Student: The target is a cyclophilin-like domain-containing protein from Pseudomonadota, with this sequence: MKIRLTLGEQVIFASLEDTPSGRDFLSLLPMTLMLEDYNTTEKICDLPRHLSSDKAPKGYAPSAGDITYYAPWGNIAIFYRNFEYSSGLIKLGQIEDNLEGLALTGRIKMQVEAL

The starting binder is a nanobody, with this sequence: EVQLVESGGGLVQPGGSLRLSCAASGRTSNINLMAWYRQAPGKGRELVAGIFSDGRTHYADSVKGRFTISRDNAKNTLYLQMNSLRPEDTAVYYCVAKVLTGADLRIRTYEIERYWGQGTLVTVSS

The two are predicted to dock like this:
């Protein structure tokens, strides 16, 4: 399932997994995320509602480019560096382009649209 | 603005029980999630349990089966029933609320704020 991410003038592409969590995230699109830095490894944004965790693994060790959902708090986490295994973290998808726009310090406005 | 006040902490023997309460006041109509975090001495804060506005719950593996989170929506009060307490459960327990404070549906943007209580100490010691 393909999505488009717009960061100012930069457009990058990603894919979502065909899972209950991935489909539930797709159902929220289009939307604008106000992303904040966390741990210098990821950008985060709270969602307005929780996503399904049905059939999701107990946790996940994210890689740079992963789009994930932290089920216990209900936030998106988009990684621009690898991070250690985290219980409750669910992979939603993967960015297929370069990540330099996400690694910038500070808050980032990102438009997210289904293709 | 949401204010959160925790109560129910104290000293208890291993194997004992405690019930924590968190009263929410102020603009509470759009609370999306309420949760308990804890912080043991020398450690970071960790999620203990959470409950979403639709009743869905999550528990840390370390407390699953022993702790039960619940919420009384009429009273805007969050509870944590803690059974079979262990020394490693010793921590300051914090109540947290995640609140939807605004939305712009024309551009599908949502504003979400987080509010924390001051904490209540739980000590489990023989």
């Amino acid at each position: 399932m393909k999505i488009r991410l717009t960061l100012g003038e930069q457009v990058i592409f990603a894919s979502l997994e065909d899972t209950p969590s991935g489909r539930d995230f797709l159902s929220l699109l289009p939307m604008t995320l106000m992303l904040e830095d966390y741990n210098t490894t990821e950008k985060i944004c709270d969602l307005p509602r929780h996503l399904s965790s049905d059939k999701a693994p107990k946790g996940y060790a994210p890689s740079a480019g992963d789009i994930t959902y932290y089920a216990p708090w209900g936030n998106i986490a988009i990684f621009y560096r690898n991070f250690e295994y985290s219980s409750g973290l669910i992979k939603l998808g993967q960015i297929e382009d370069n990540l330099e726009g996400l690694a910038l310090t500070g808050r980032i406005k990102m438009q997210v649209e289904a293709l | 603005e949401v204010q959160l006040v925790e109560s129910g902490g104290g000293l208890v023997q291993p194997g004992g029980s405690l019930r924590l309460s968190c009263a929410a006041s102020g603009r509470t109509s759009n609370i999306n999630l309420m949760a308990w975090y804890r912080q043991a001495p020398g450690k970071g804060r960790e999620l203990v349990a959470g409950i979403f506005s639709d009743g869905r719950t999550h528990y840390a593996d370390s407390v699953k089966g022993r702790f039960t989170i619940s919420r009384d929506n009429a009273k805007n009060t969050l509870y944590l029933q803690m059974n079979s307490l262990r020394p490693e459960d010793t921590a300051v327990y914090y109540c947290v609320a995640k609140v939807l404070t605004g939305a712009d549906l024309r551009i599908r943007t949502y504003e979400i704020e987080r509010y924390w209580g001051q904490g209540t100490l739980v000590t489990v010691s023989s």

Where is the site?

Tutor: On the target, it takes in strand residues M31, T32, D46 and G74, and loop residues including P30, L47, P48, H50, K58, A71, P72 and W73. Numbering is sequential along each chain, with no antibody scheme. Every structure and binding verdict here comes from computation rather than experiment. Each mutant is compared with the parent sequence, meaning the best design so far.

Student: Does the binder mutant with I112V and R114G, both in CDR3, represent an improvement?

Tutor: No, a predicted regression. Valine shortens a hydrophobic side chain, and glycine removes a charged one. Neither parent nor mutant has a reliable modelled placement on the target, so contacts cannot explain the decline.

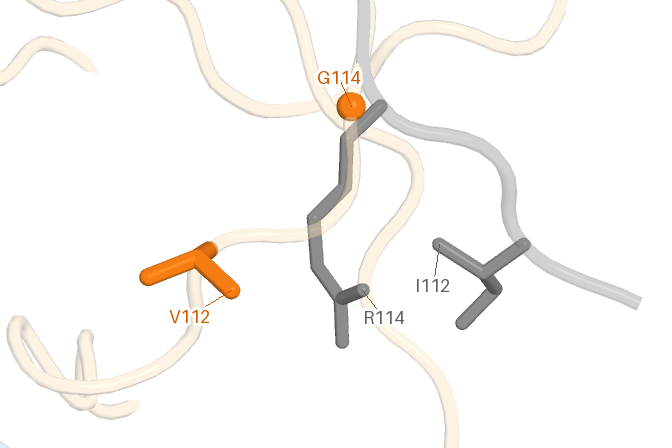
I112V and R114G, with the old binder laid onto the new pose; old side chains are gray, new ones orange and target residues blue, though none is near enough to draw here. Each close-up shows one of several predicted models, with close polar atoms joined by dashes; the discussion ignores those that don't recur across predictions.

Student: True or false: L33I, in CDR1, binds less tightly than the parent sequence.

Tutor: False; predicted binding is roughly equal. The side chain keeps its size and hydrophobicity while its branch point moves. The placement remains uncertain, and the mutation is not kept.

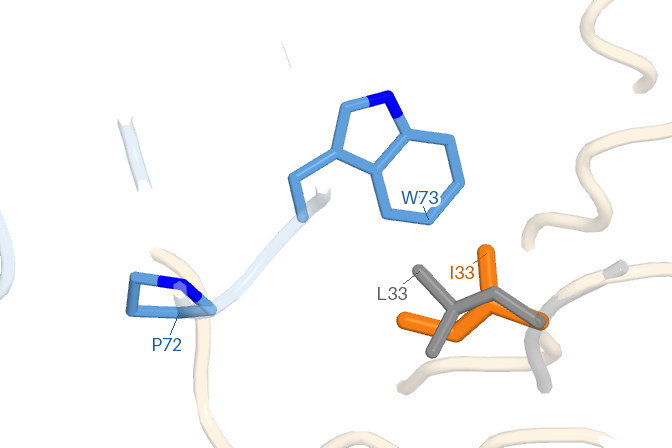
L33I with target P72 and W73.

Student: Does Y110V, in CDR3, disrupt association with the target?

Tutor: Yes, association is predicted to suffer. Valine offers less packing surface than tyrosine and has no hydroxyl, but there is no dependable complex to show whether either matters.

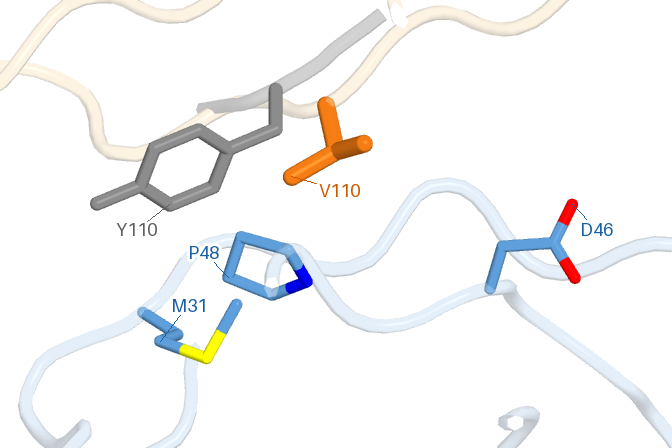
Y110V with target M31, D46 and P48.

Student: Does L33I combined with Y110A reduce affinity?

Tutor: Yes, computed affinity seems to decrease. L33I alone is about neutral, so losing the tyrosine ring is the likelier cause, although the contacts remain unresolved.

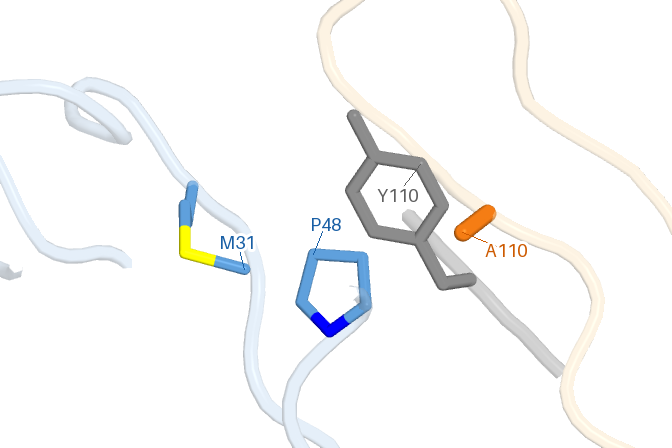
Y110A with target M31 and P48.

Student: Would G102A, in CDR3, strengthen the binder's grip?

Tutor: No, it weakens the predicted grip. Alanine restricts the backbone more than glycine and might hinder a loop shape, but that is conjecture without a trustworthy pose.

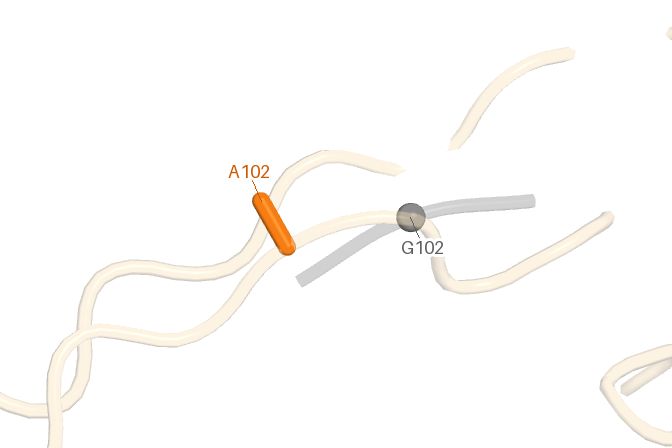
G102A, with no target residue near enough to draw.

Student: Could V96L with R114N, both in CDR3, weaken the interaction?

Tutor: Yes, the prediction is that it likely does. One hydrophobic side chain grows and a positive charge disappears. Neither design docks convincingly, and the two effects cannot be separated. The starting design remains the parent sequence.

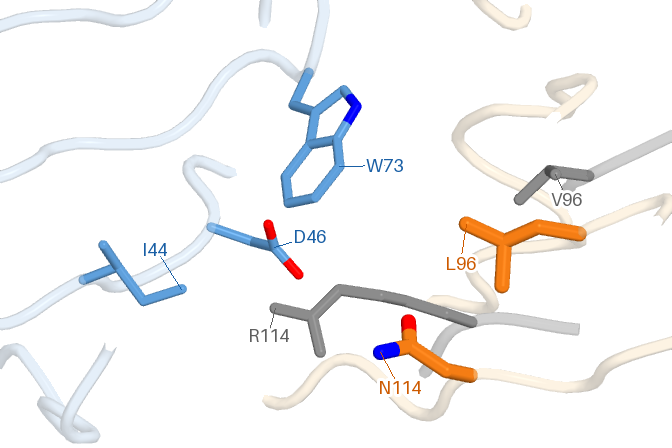
V96L and R114N with target I44, D46 and W73.

Student: Does R56V, in CDR2, improve binding?

Tutor: Yes, a large predicted improvement. The binder now takes up a well-defined position, with its V56 against target H50. A compact, uncharged side chain plausibly suits that histidine ring better than a long, positive one. This mutant becomes the parent sequence.

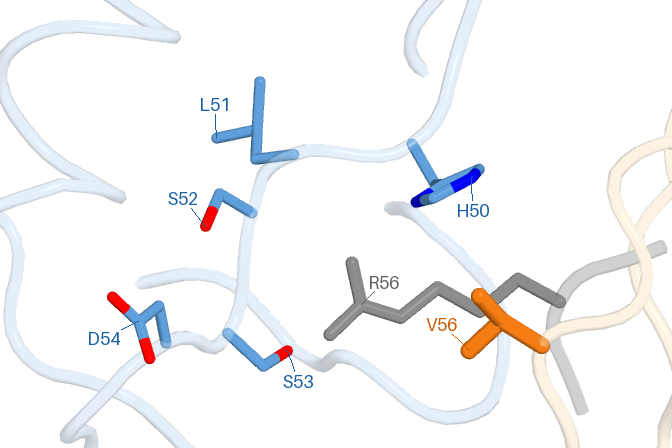
R56V with target H50, L51, S52, S53 and D54.

Student: True or false: H58I in CDR2, together with Y110L, binds less tightly than the parent sequence.

Tutor: True, it is predicted to bind far less tightly. In the parent, binder H58 rests against target A71 and P72, and binder Y110 against target M31 and P48. The mutant can no longer be placed reliably. Flat rings often fit well against proline, and branched side chains may be poor substitutes here, but neither mutation can be blamed alone.

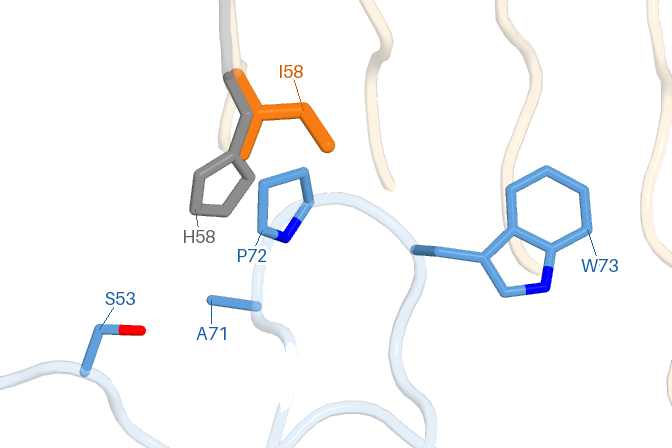
H58I, laid onto the earlier design's pose, with target S53, A71, P72 and W73.

Student: Do R108I and R114N, both in CDR3, disrupt association?

Tutor: No, modelled association is essentially unaffected. Binder I108 keeps the arginine's packing against target P30 and M31 but loses its backbone hydrogen bond with T32. Binder R114 forms a salt bridge with target D46 and leans on W73, whereas N114 only grazes them.

New contacts may compensate: binder L100 meets target P48, while binder Y110 touches target L47 and hydrogen-bonds to the D46 backbone. The parent sequence stays.

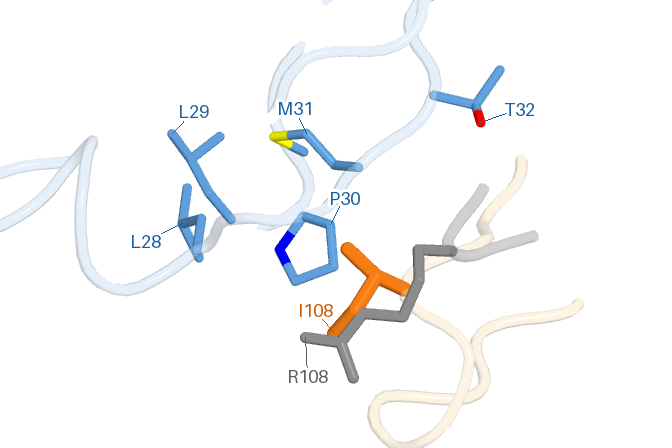
R108I with target L28, L29, P30, M31 and T32.

Student: Does F52V in CDR2, paired with R108S, reduce affinity?

Tutor: Yes, predicted affinity seems to fall. Binder V52 still meets target H50, as F52 does. Binder S108 retains the contacts with target M31 and T32, and trades packing against P30 for a hydrogen bond to its backbone. Binder L100 and Y110 gain the same contacts as in the previous mutant. None of this clearly explains the decline; losing the broad phenylalanine ring is one possibility.

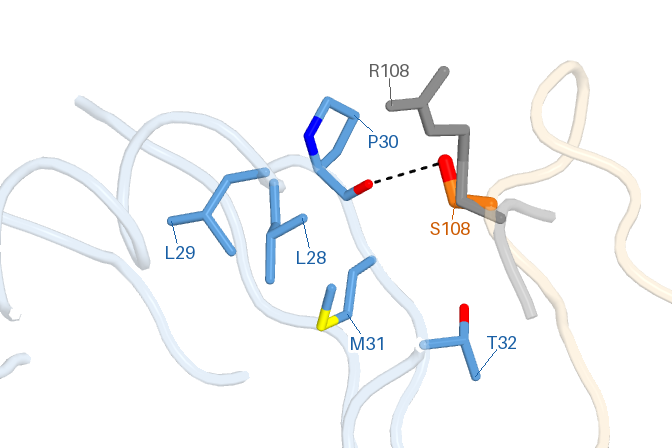
R108S with target L28, L29, P30, M31 and T32.

Student: Would F52R strengthen the grip?

Tutor: No, it greatly weakens the predicted grip. Binder F52 lies against target H50, and with arginine there the whole placement becomes uncertain. This single mutation suggests that a flexible, positive side chain is a poor replacement for an aromatic ring beside that histidine.

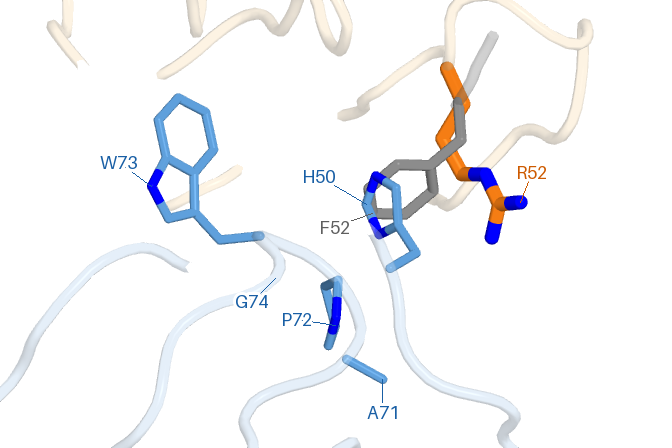
F52R with target H50, A71, P72, W73 and G74.

Student: Could N32I with L33I, both in CDR1, weaken the interaction?

Tutor: Unlikely; they are predicted to strengthen it. Binder N32 hydrogen-bonds to the backbone of target P48, whereas I32 packs against that proline. Binder position 33 touches target W73 either way. Elsewhere, binder A35 gains contact with target W73, binder F52 reaches target G74, and binder K98 forms a salt bridge with target D46.

Hydrophobic packing may seat the binder better. The earlier neutral result for L33I points toward N32I, but it comes from a different parent, so the credit stays with the pair. Both are carried forward.

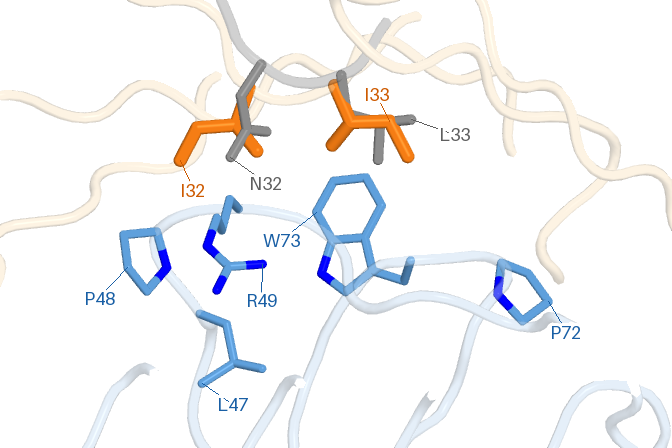
N32I and L33I with target L47, P48, R49, P72 and W73.

Student: Does D54S in CDR2, together with Y110K, represent an improvement?

Tutor: No, a large predicted regression. In the parent, binder D54 touches and hydrogen-bonds to target H50, while binder Y110 covers target M31 and P48. The mutant has no dependable pose. Serine may be too short for the histidine, and lysine's charge may suit the nonpolar patch poorly; either or both could be responsible.

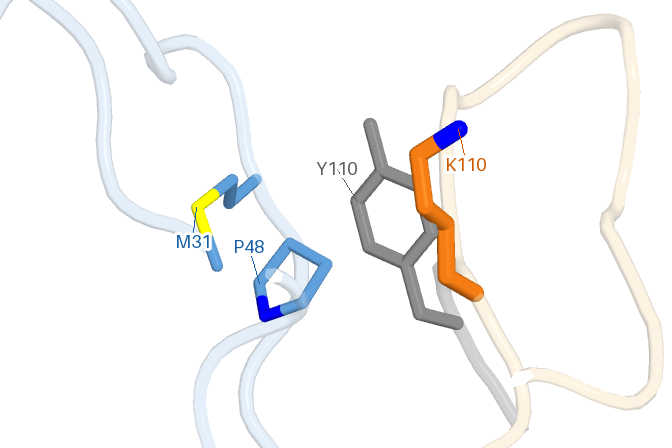
Y110K with target M31 and P48.

Student: True or false: V56L, with I107T in CDR3, binds less tightly than the parent sequence.

Tutor: False; it is predicted to bind more tightly. In this parent, binder V56 only brushes target H50, while the longer L56 rests against it. Binder position 107 keeps a backbone hydrogen bond to target T32 with either side chain. Leucine's reach is a plausible explanation, though the more polar threonine may contribute. Both mutations join the parent sequence.

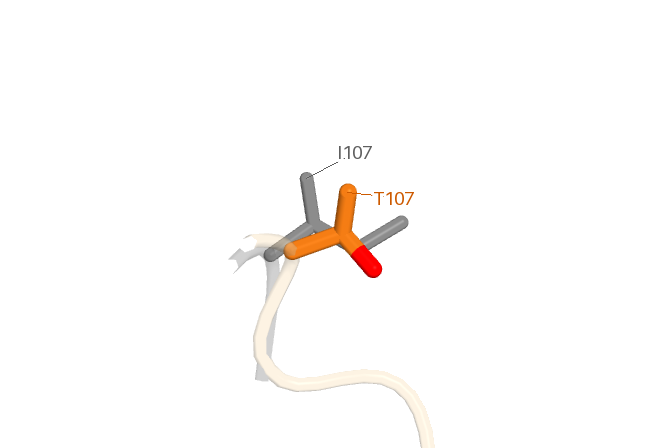
I107T, with no target residue near enough to draw.

Student: Does D54N, with K98R in CDR3, disrupt association?

Tutor: Yes, predicted association is severely disrupted. Yet binder N54 keeps the packing and hydrogen bond with target H50. Binder R98 preserves lysine's contacts with the target: the D46 salt bridge, packing against D46 and W73, and hydrogen bonds to the W73 and G74 backbones. It even adds one to the backbone of target L47.

The visible loss is elsewhere, in the salt bridge from binder D61 to target K58. Removing a negative charge or adding arginine's bulk might matter, but the contacts do not readily explain so large a drop.

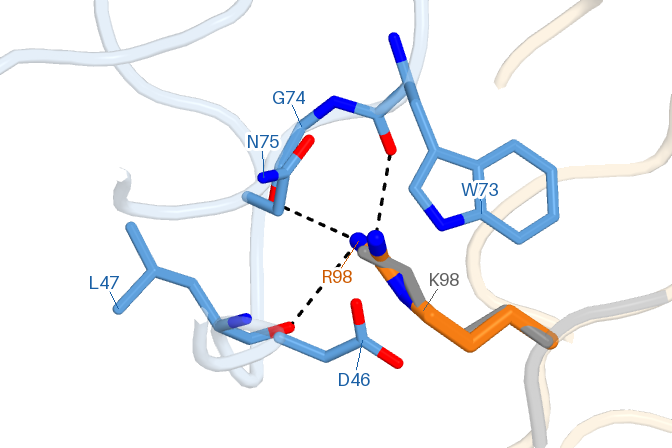
K98R with target D46, L47, W73, G74 and N75.

Student: Which design comes out best overall?

Tutor: The one carrying N32I, L33I, R56L and I107T relative to the start. Its predicted binding is far better than the starting design's, and its interface is modelled with confidence. Its sequence is: EVQLVESGGGLVQPGGSLRLSCAASGRTSNIIIMAWYRQAPGKGRELVAGIFSDGLTHYADSVKGRFTISRDNAKNTLYLQMNSLRPEDTAVYYCVAKVLTGADLRTRTYEIERYWGQGTLVTVSS

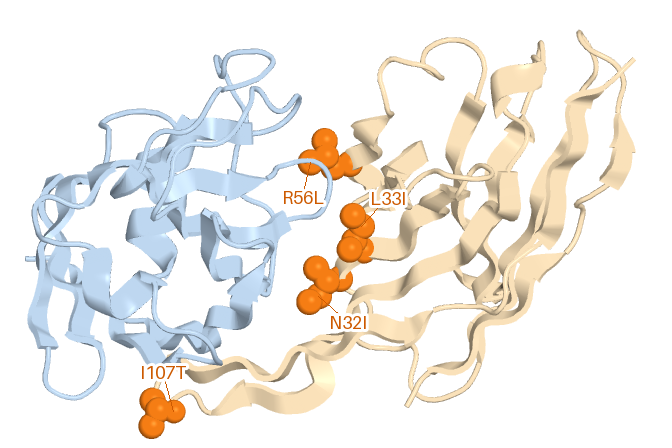
The final complex, with the target pale blue, the binder pale orange and side chains that differ from the start as orange spheres.

Student: What does this target want from a binder?

Tutor: The predictions favor surrounding target H50 with the binder's aromatic F52, hydrogen-bonding D54 and an aliphatic residue such as L56. They favor nonpolar cover for target P48 from binder I32, Y110 and I112, with the tyrosine also reaching target M31. Target W73 sits against binder I33, A35, Y37 and V96, and target P72 against binder L47 and H58.

The favored design also pairs charges: binder K98 and R114 with target D46, and binder D61 with target K58. Binder positions 107 and 108 hold target T32 through backbone hydrogen bonds and seem less particular about side chains. Even the R114 salt bridge appears dispensable when R114N comes with R108I.

The predictions argue against arginine at binder position 52 or 56, alanine at 102, and replacing Y110, since every mutant lacking that tyrosine fares worse. They also disfavor D54N with K98R, so even conservative mutations that preserve local contacts deserve caution.